The target is a tRNA adenosine deaminase from Corynebacterium, and the chain used here may be one domain of it: MQTHARRPAKIRNMSNTDSFDTIAVVATSTEHGWALRELPDDATDSLESLVDHLRSERAEGAVLGLVCIEDSWCAIVRPVPGGVGILMSDATAAIDDYLATDMLDELDVDTPTEEEADEADENDTPWPEGEFDMLEDLGVSEQLLTVVFDDPEYYPAEQLICVAEELGFDEELSDLLDANLPDDEDDDD

The binder is a minibinder of 63 residues, and this is its starting sequence: PRYDYTPEELRREIRKYGGARSYLELDAIVRRYGWEALTPEQREAYRKLNELYEALPAWRAAR

Where does the binder sit? It lies against target helices that carry E142, Q143, L144, T146, V147, V148, D150, E158, C162 and E166, and against loops that supply T125, P126, E129, F132, D151, E153 and Y154. The surface is a greasy strip, centered on V147, with many acidic residues around it.

What does the starting binder place there? Its helix 2 sets Y23 and L24 against the strip, A20 beside target D151 and Y154, and R21 and R31 near target E158 and E166. Its helix 3 brings N50, Y53, L56 and R60, while R11 on helix 1 pairs with target D150.

How are the candidates judged? Every structure here is a computed model, and every verdict reflects how strongly a structure prediction model scores the interface of that variant; nothing has been measured. Each candidate is compared with the baseline, the best design so far.

## Y53F

What if the tyrosine at binder position 53, on helix 3, loses its hydroxyl? In the baseline, Y53 packs against target V147. The mutation Y53F keeps the aromatic ring and removes only the polar group.

The candidate is inferior by the score, and the baseline stays. The model no longer places F53 with confidence, so its new contacts can't be read. Phenylalanine should still suit a valine, so the hydroxyl probably matters in some way, but the baseline's listed contacts don't show how.

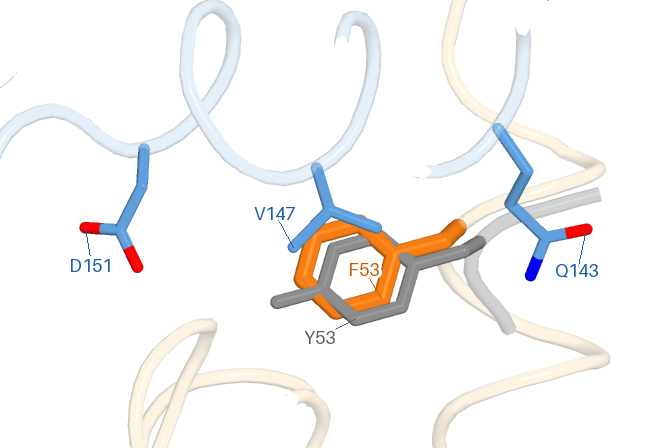
Close-up of Y53F, with the old side chain in gray, the new one in orange and target residues Q143, V147 and D151 in blue. Each close-up shows one of several predicted models, with close polar atoms joined by dashes; only those that persist from model to model count as bonds in the text.

## L24F/R63I

Can a bulkier hydrophobic residue serve on helix 2 while the binder's last residue gives up its charge? L24 packs on target L144 and V147, and R63, in the C-terminal loop, rests on target W127. The mutations are L24F and R63I.

The calculation strongly disfavors this pair, and the baseline is kept. Neither new side chain has a trustworthy position in the model. A large ring may fit poorly where leucine sat, and losing a positive charge may hurt beside an acidic target, but this candidate can't say which mutation does the damage.

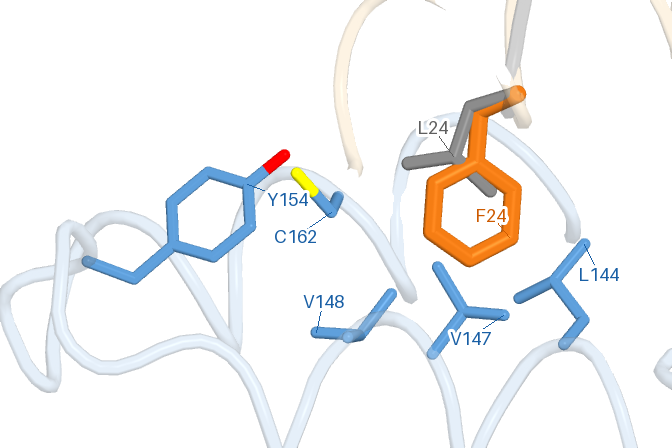
Close-up of L24F, laid onto the earlier design's pose, with target residues L144, V147, V148, Y154 and C162.

## Y23E

Does binder position 23 tolerate a negative charge? Y23 is on helix 2 and packs on target V147. The mutation Y23E replaces an aromatic side chain with an acidic one.

By the score this candidate is far inferior, so the baseline does not change. The model offers no dependable placement for E23. The likely reason is simple: a charged carboxylate is a poor partner for a valine, and the acidic surroundings give it little to pair with.

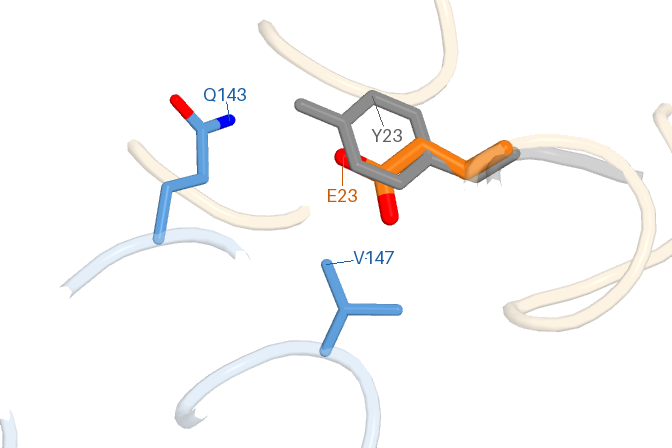
Close-up of Y23E, laid onto the earlier design's pose, with target residues Q143 and V147.

## R31K

Is one positive side chain as good as another at binder position 31? R31, on helix 2, forms a salt bridge with target E166. The mutation R31K keeps the charge on a different side chain.

The candidate is superior by the score and becomes the new baseline. K31 still makes the salt bridge with E166. Elsewhere, the binder's Y53 now also packs on target Q143, while the binder's D27 comes near E166, a pairing of like charges. The kept salt bridge explains why lysine is tolerated, but the contacts don't clearly explain why it is preferred.

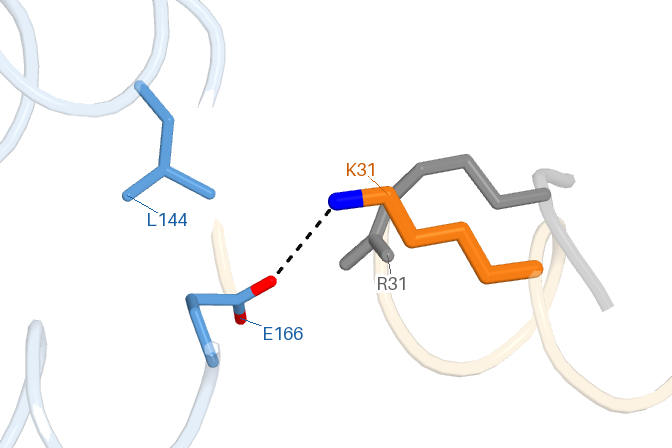
Close-up of R31K, with target residues L144 and E166.

## D27N

Does it help to remove a negative charge that faces another one? In the new baseline, the binder's D27, on helix 2, sits close to target E166 with the same charge. The mutation D27N makes this side chain neutral.

The calculation sees practically no difference, and D27N is not carried forward on its own. N27 only grazes target L144 and E166, while the neighboring L24 gains packing on target C162. Easing a repulsion is sensible chemistry, but the asparagine puts little in its place, which may be why the predicted gain is missing.

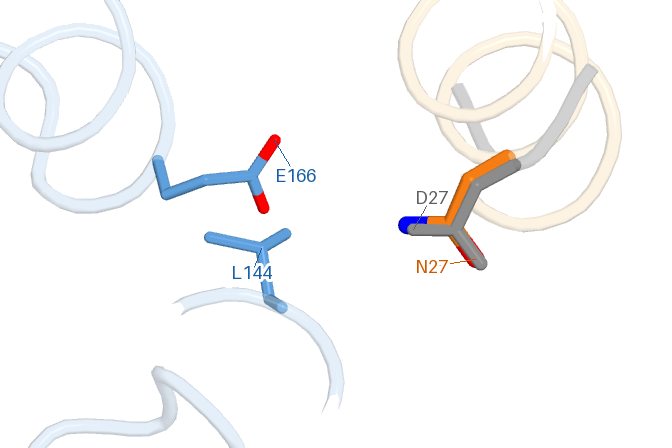
Close-up of D27N, with target residues L144 and E166.

## D27N/P57I

What happens when the same neutral residue is joined by a larger hydrophobic one on helix 3? The baseline still has D27 near target E166, and its P57 packs on target T146. The mutations are D27N and P57I.

This candidate is favored by a wide margin, and both mutations enter the baseline. I57 reaches target E142, Q143 and T146, and the binder's R60 now forms a salt bridge with E142. N27 merely brushes L144. Since D27N alone changes almost nothing, the gain seems to depend on P57I, probably through its broader packing. P57I is not tested alone, so some cooperation between the two remains possible.

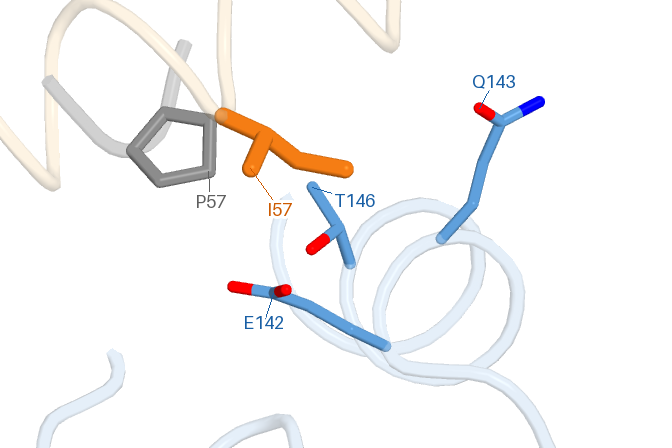
Close-up of P57I, with target residues E142, Q143 and T146.

## R60L

Could a purely hydrophobic residue replace the arginine at binder position 60? R60, on helix 3, packs on target F132, forms a salt bridge with target E142 and hydrogen-bonds to target T146. The mutation R60L keeps a sizable side chain but drops its charge.

The candidate is far inferior by the score, and the baseline holds. L60 has only a glancing contact with target D150. The binder's R11 also loses its packing on target P126, and its R63 loses a salt bridge with target E129. Leucine can't make a charged pair, which probably accounts for much of the predicted loss.

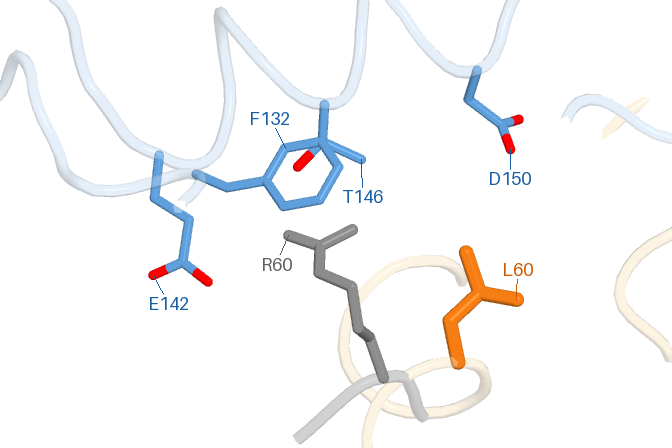
Close-up of R60L, with target residues F132, E142, T146 and D150.

## R21Y/L24A

How much do two neighboring parts of helix 2 contribute? R21 lightly touches target E153, Y154 and E158, whereas L24 packs on target L144, V147, V148 and C162. The mutations are R21Y, which trades charge for an aromatic ring, and L24A, which trims the side chain.

The pair is heavily disfavored by the calculation, so neither mutation is kept. The model gives no reliable pose for either new residue. Alanine is too small to cover what leucine covers, which may well contribute, but the two effects can't be separated here.

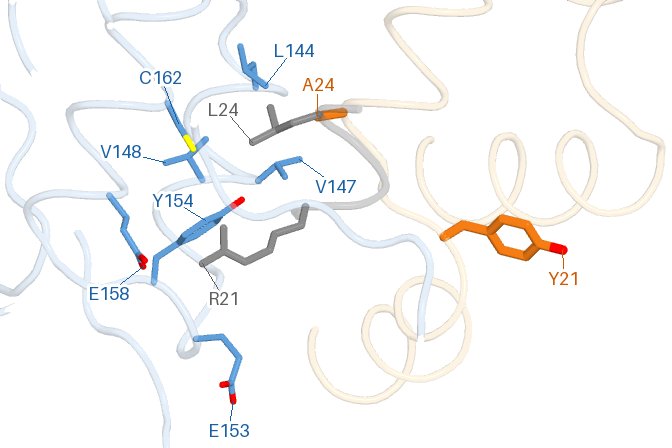
Close-up of L24A and R21Y, with target residues L144, V147, V148, E153, Y154, E158 and C162.

## E54D

Does a shorter acid do better at binder position 54? E54, on helix 3, makes only slight contact with target Q143. The mutation E54D keeps the charge and shortens the side chain.

By the score the two designs are level, and the baseline stays. D54 gains a hydrogen bond to Q143, but the binder's R63 loses its salt bridge with target E129. These changes may offset each other.

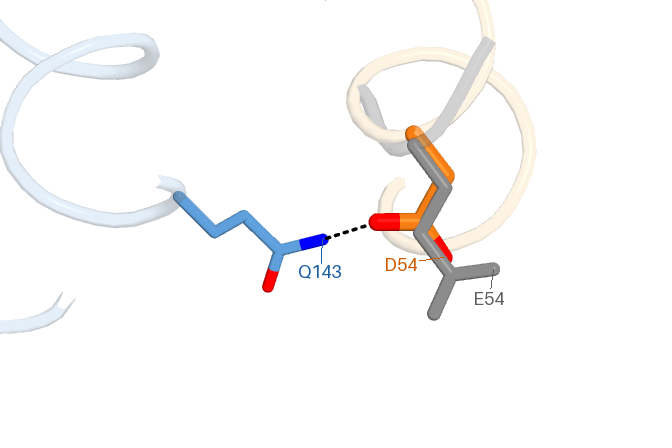
Close-up of E54D, with target residue Q143.

## R15F

Does a residue outside the contact area matter? R15, on helix 1, has no lasting contact with the target. The mutation R15F swaps a charged side chain for an aromatic one.

The calculation is indifferent, and the mutation is not adopted. F15 finds no lasting contact either. A side chain that meets nothing before or after the change probably has little to alter at the interface.

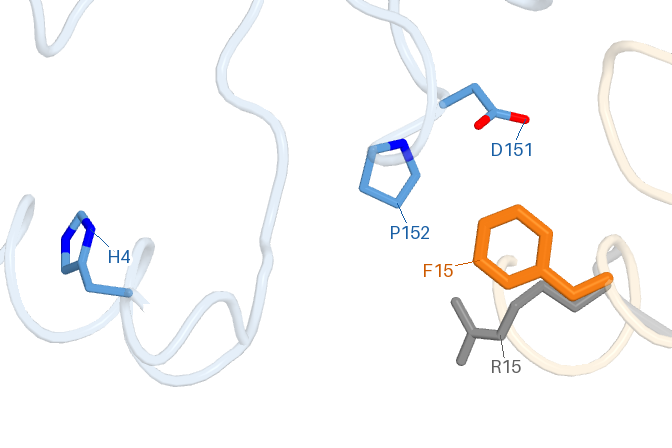
Close-up of R15F, with target residues H4, D151 and P152.

## R11E/L56R

Can a positive charge be moved from helix 1 to helix 3? R11 packs on target P126 and D150 and forms a salt bridge with D150, while L56 just grazes D150. The mutations are R11E and L56R, so an acid replaces one arginine and a new arginine appears nearby.

The candidate falls far below the baseline by the score, and the baseline remains. R56 does what its charge suggests: it packs on target T146 and D150 and forms a salt bridge with D150. E11 has no steady contact. The new salt bridge evidently doesn't rescue the pair, perhaps because an acid at position 11 is unwelcome near D150, though neither mutation is tested alone.

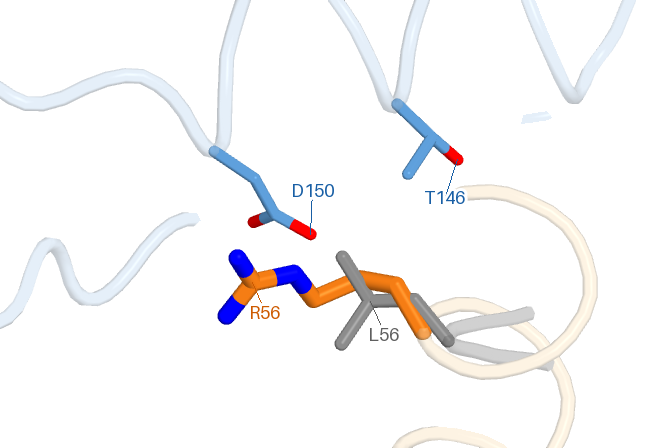
Close-up of L56R, with target residues T146 and D150.

## A20S/Y23I

Can helix 2 take a small polar residue at 20 and an aliphatic one at 23? A20 packs on target V147, D151 and Y154, and its backbone hydrogen-bonds to D151. Y23 packs on V147 and hydrogen-bonds to target Q143. The mutations are A20S and Y23I.

The score barely separates this candidate from the baseline, which is retained. S20 keeps a hydrogen bond to D151 and its packing on V147 and D151, and I23 still covers V147. The binder's E54 picks up a hydrogen bond to Q143, while L24 loses V148 and K31 loses its salt bridge with E166. The likely reason for the tie is that both new residues preserve the main contacts of the old ones.

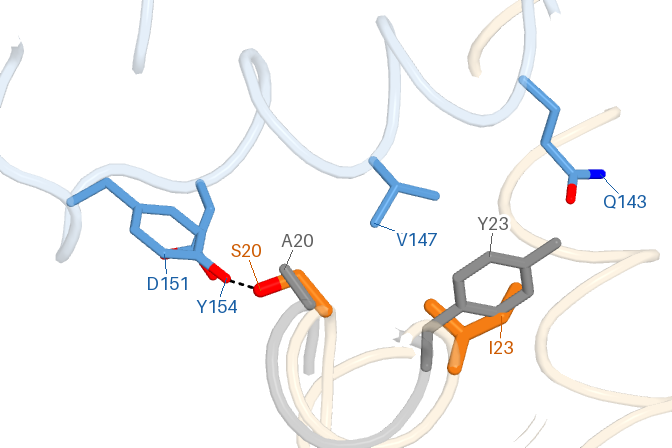
Close-up of A20S and Y23I, with target residues Q143, V147, D151 and Y154.

## A20V

Is there room for a larger side chain at binder position 20? The baseline's A20 packs on target V147, D151 and Y154, and its backbone hydrogen-bonds to D151. The mutation A20V adds hydrophobic bulk.

The calculation disfavors it strongly, and alanine stays in the baseline. V20 packs on the same three target residues, but the backbone hydrogen bond to D151 is gone, as is the salt bridge between the binder's R60 and target E142. The extra size probably forces a small shift that costs these polar contacts.

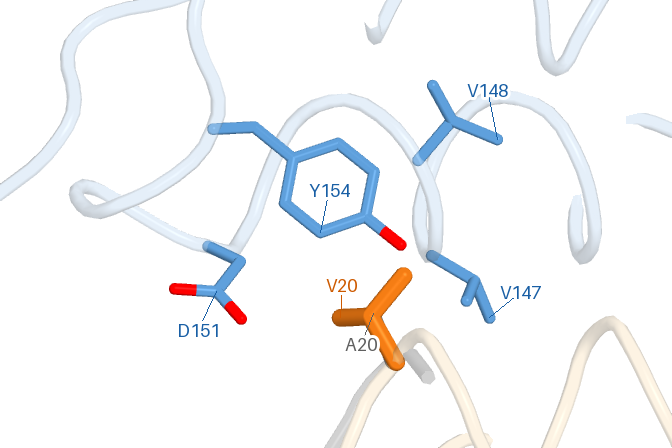
Close-up of A20V, with target residues V147, V148, D151 and Y154.

## R21K

Does binder position 21 need arginine in particular? R21, on helix 2, makes light contact with target E153, Y154 and E158. The mutation R21K preserves the positive charge.

Neither design is clearly favored, so the baseline keeps its arginine. K21 packs on Y154. With the charge unchanged and the original contacts weak, a near tie is unsurprising.

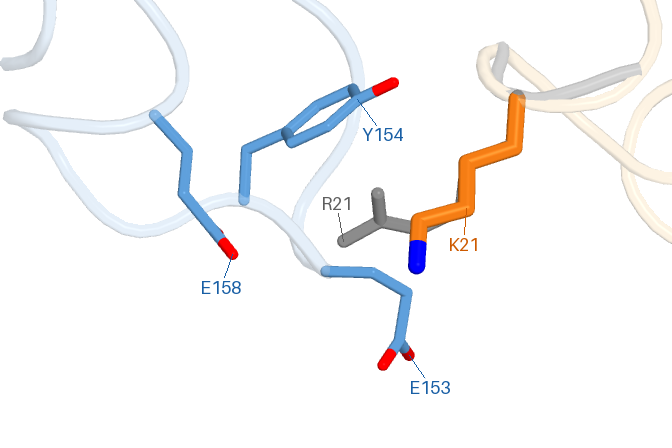
Close-up of R21K, with target residues E153, Y154 and E158.

## I57R

Would a positive charge at binder position 57 make use of the nearby acid? I57 packs on target E142, Q143 and T146. The mutation I57R offers E142 a charged partner.

The candidate is inferior by the score, and isoleucine remains in the baseline. R57 does form a salt bridge with E142 and a hydrogen bond to Q143, and the backbone of the binder's N50 also bonds to Q143. Yet R60 gives up its salt bridge with E142 and its hydrogen bond to T146, pairing with D150 instead, and Y23 loses its hydrogen bond to Q143. The two arginines probably compete for one acid, so the new contacts replace old ones more than they add to them.

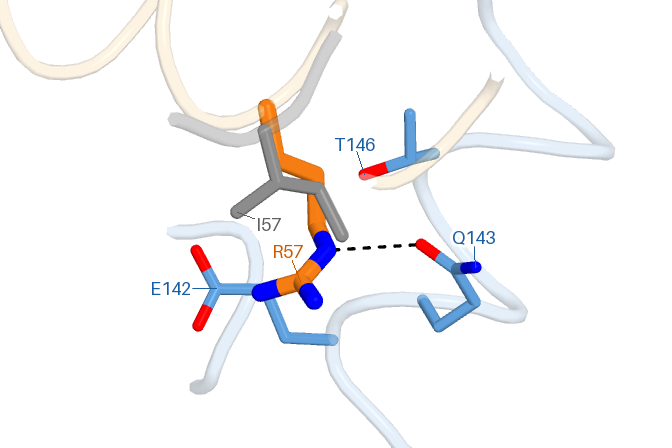
Close-up of I57R, with target residues E142, Q143 and T146.

## E54N

What if binder position 54 becomes neutral instead of acidic? E54 only skims target Q143. The mutation E54N keeps a polar side chain without the charge.

The result is a draw by the score, and the baseline is unchanged. N54 forms a hydrogen bond to Q143. A single polar contact at this spot appears to add little to the predicted binding.

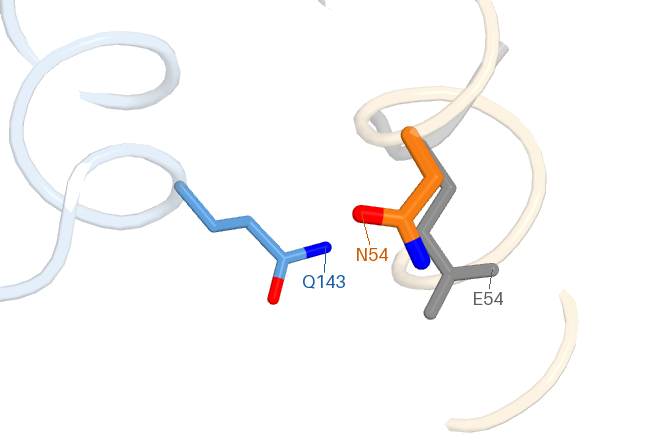
Close-up of E54N, with target residue Q143.

## L24D/I57V

Can the hydrophobic contacts bear an acid at 24 and a slightly smaller residue at 57? L24 packs on target L144, V147, V148 and C162, and I57 packs on target E142, Q143 and T146. The mutations are L24D and I57V.

The calculation places this candidate far below the baseline, which stands. D24 loses the leucine's packing and lies near E166, another negative charge. V57 keeps all three contacts of I57, while the backbone of A20 loses its hydrogen bond to D151. An acid in a greasy, acid-lined spot is the more likely culprit, but the pair doesn't prove it.

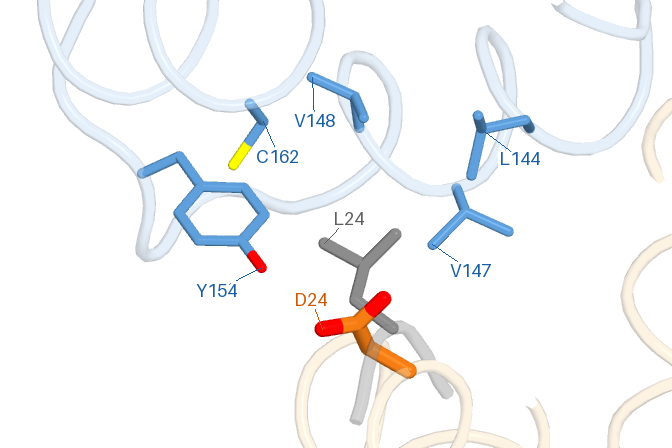
Close-up of L24D, with target residues L144, V147, V148, Y154 and C162.

## L24N

Is a neutral polar residue acceptable at binder position 24? The baseline's L24 packs on target L144, V147, V148 and C162. The mutation L24N is tested alone, so its effect stands by itself.

It is inferior by the score, and leucine is retained. N24 forms a hydrogen bond to target Y154 but loses the packing on all four residues. One polar contact probably can't repay the loss of that hydrophobic cover.

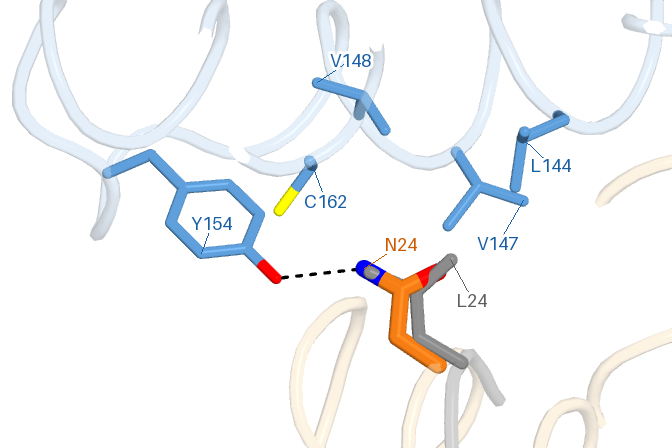
Close-up of L24N, with target residues L144, V147, V148, Y154 and C162.

## The final design

Which design stands at the end? It is the baseline carrying R31K, D27N and P57I, and the calculation favors it over the starting binder by a wide margin, with a confidently predicted interface. This is its sequence: PRYDYTPEELRREIRKYGGARSYLELNAIVKRYGWEALTPEQREAYRKLNELYEALIAWRAAR

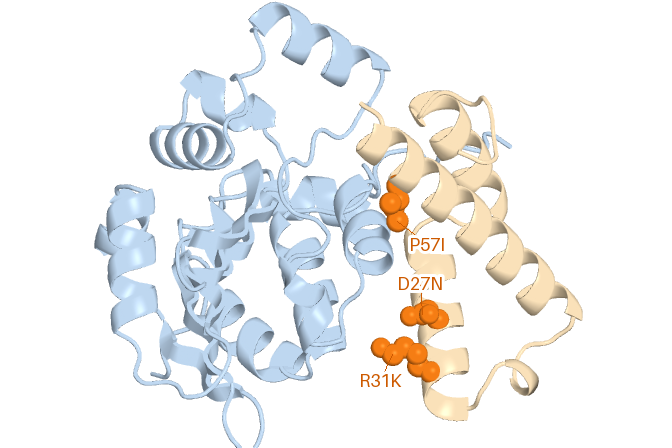
The whole final complex, with the target in pale blue, the binder in pale orange and the side chains that differ from the start as orange spheres.

## What this target wants from a binder

Which positions carry the hydrophobic contact? The predictions favor leucine at 24, over target L144, V147, V148 and C162; asparagine alone is disfavored there, and the pairs with phenylalanine, alanine or aspartate also fare badly. Position 23 needs a side chain that can cover V147: tyrosine serves, isoleucine is tolerated alongside A20S, and glutamate is strongly disfavored. Tyrosine is preferred to phenylalanine at 53, for reasons the contacts leave open. At 57, isoleucine is the best residue seen, and arginine is worse despite its new salt bridge. Valine there is tried only beside L24D, so its own effect is unknown.

Where does positive charge belong? R60 matters greatly in the predictions, pairing with target E142, and leucine can't stand in for it. Lysine at 31 pairs with E166 and is preferred to arginine. R11 pairs with D150, and the one candidate that reverses its charge scores poorly, though L56R comes with it. Position 21 accepts arginine or lysine.

Where is small size important? Position 20 sits close to D151 and Y154. Alanine suits it, serine is tolerated alongside Y23I, and valine is strongly disfavored.

What is best avoided? The predictions warn against acids facing V147 or the strip around it, against bulk at 20, and against trading hydrophobic cover for a lone hydrogen bond. A new charged contact is of doubtful value if it takes a partner from an existing one. Positions 15 and 54 look permissive in the changes tried, so they offer little leverage on predicted affinity.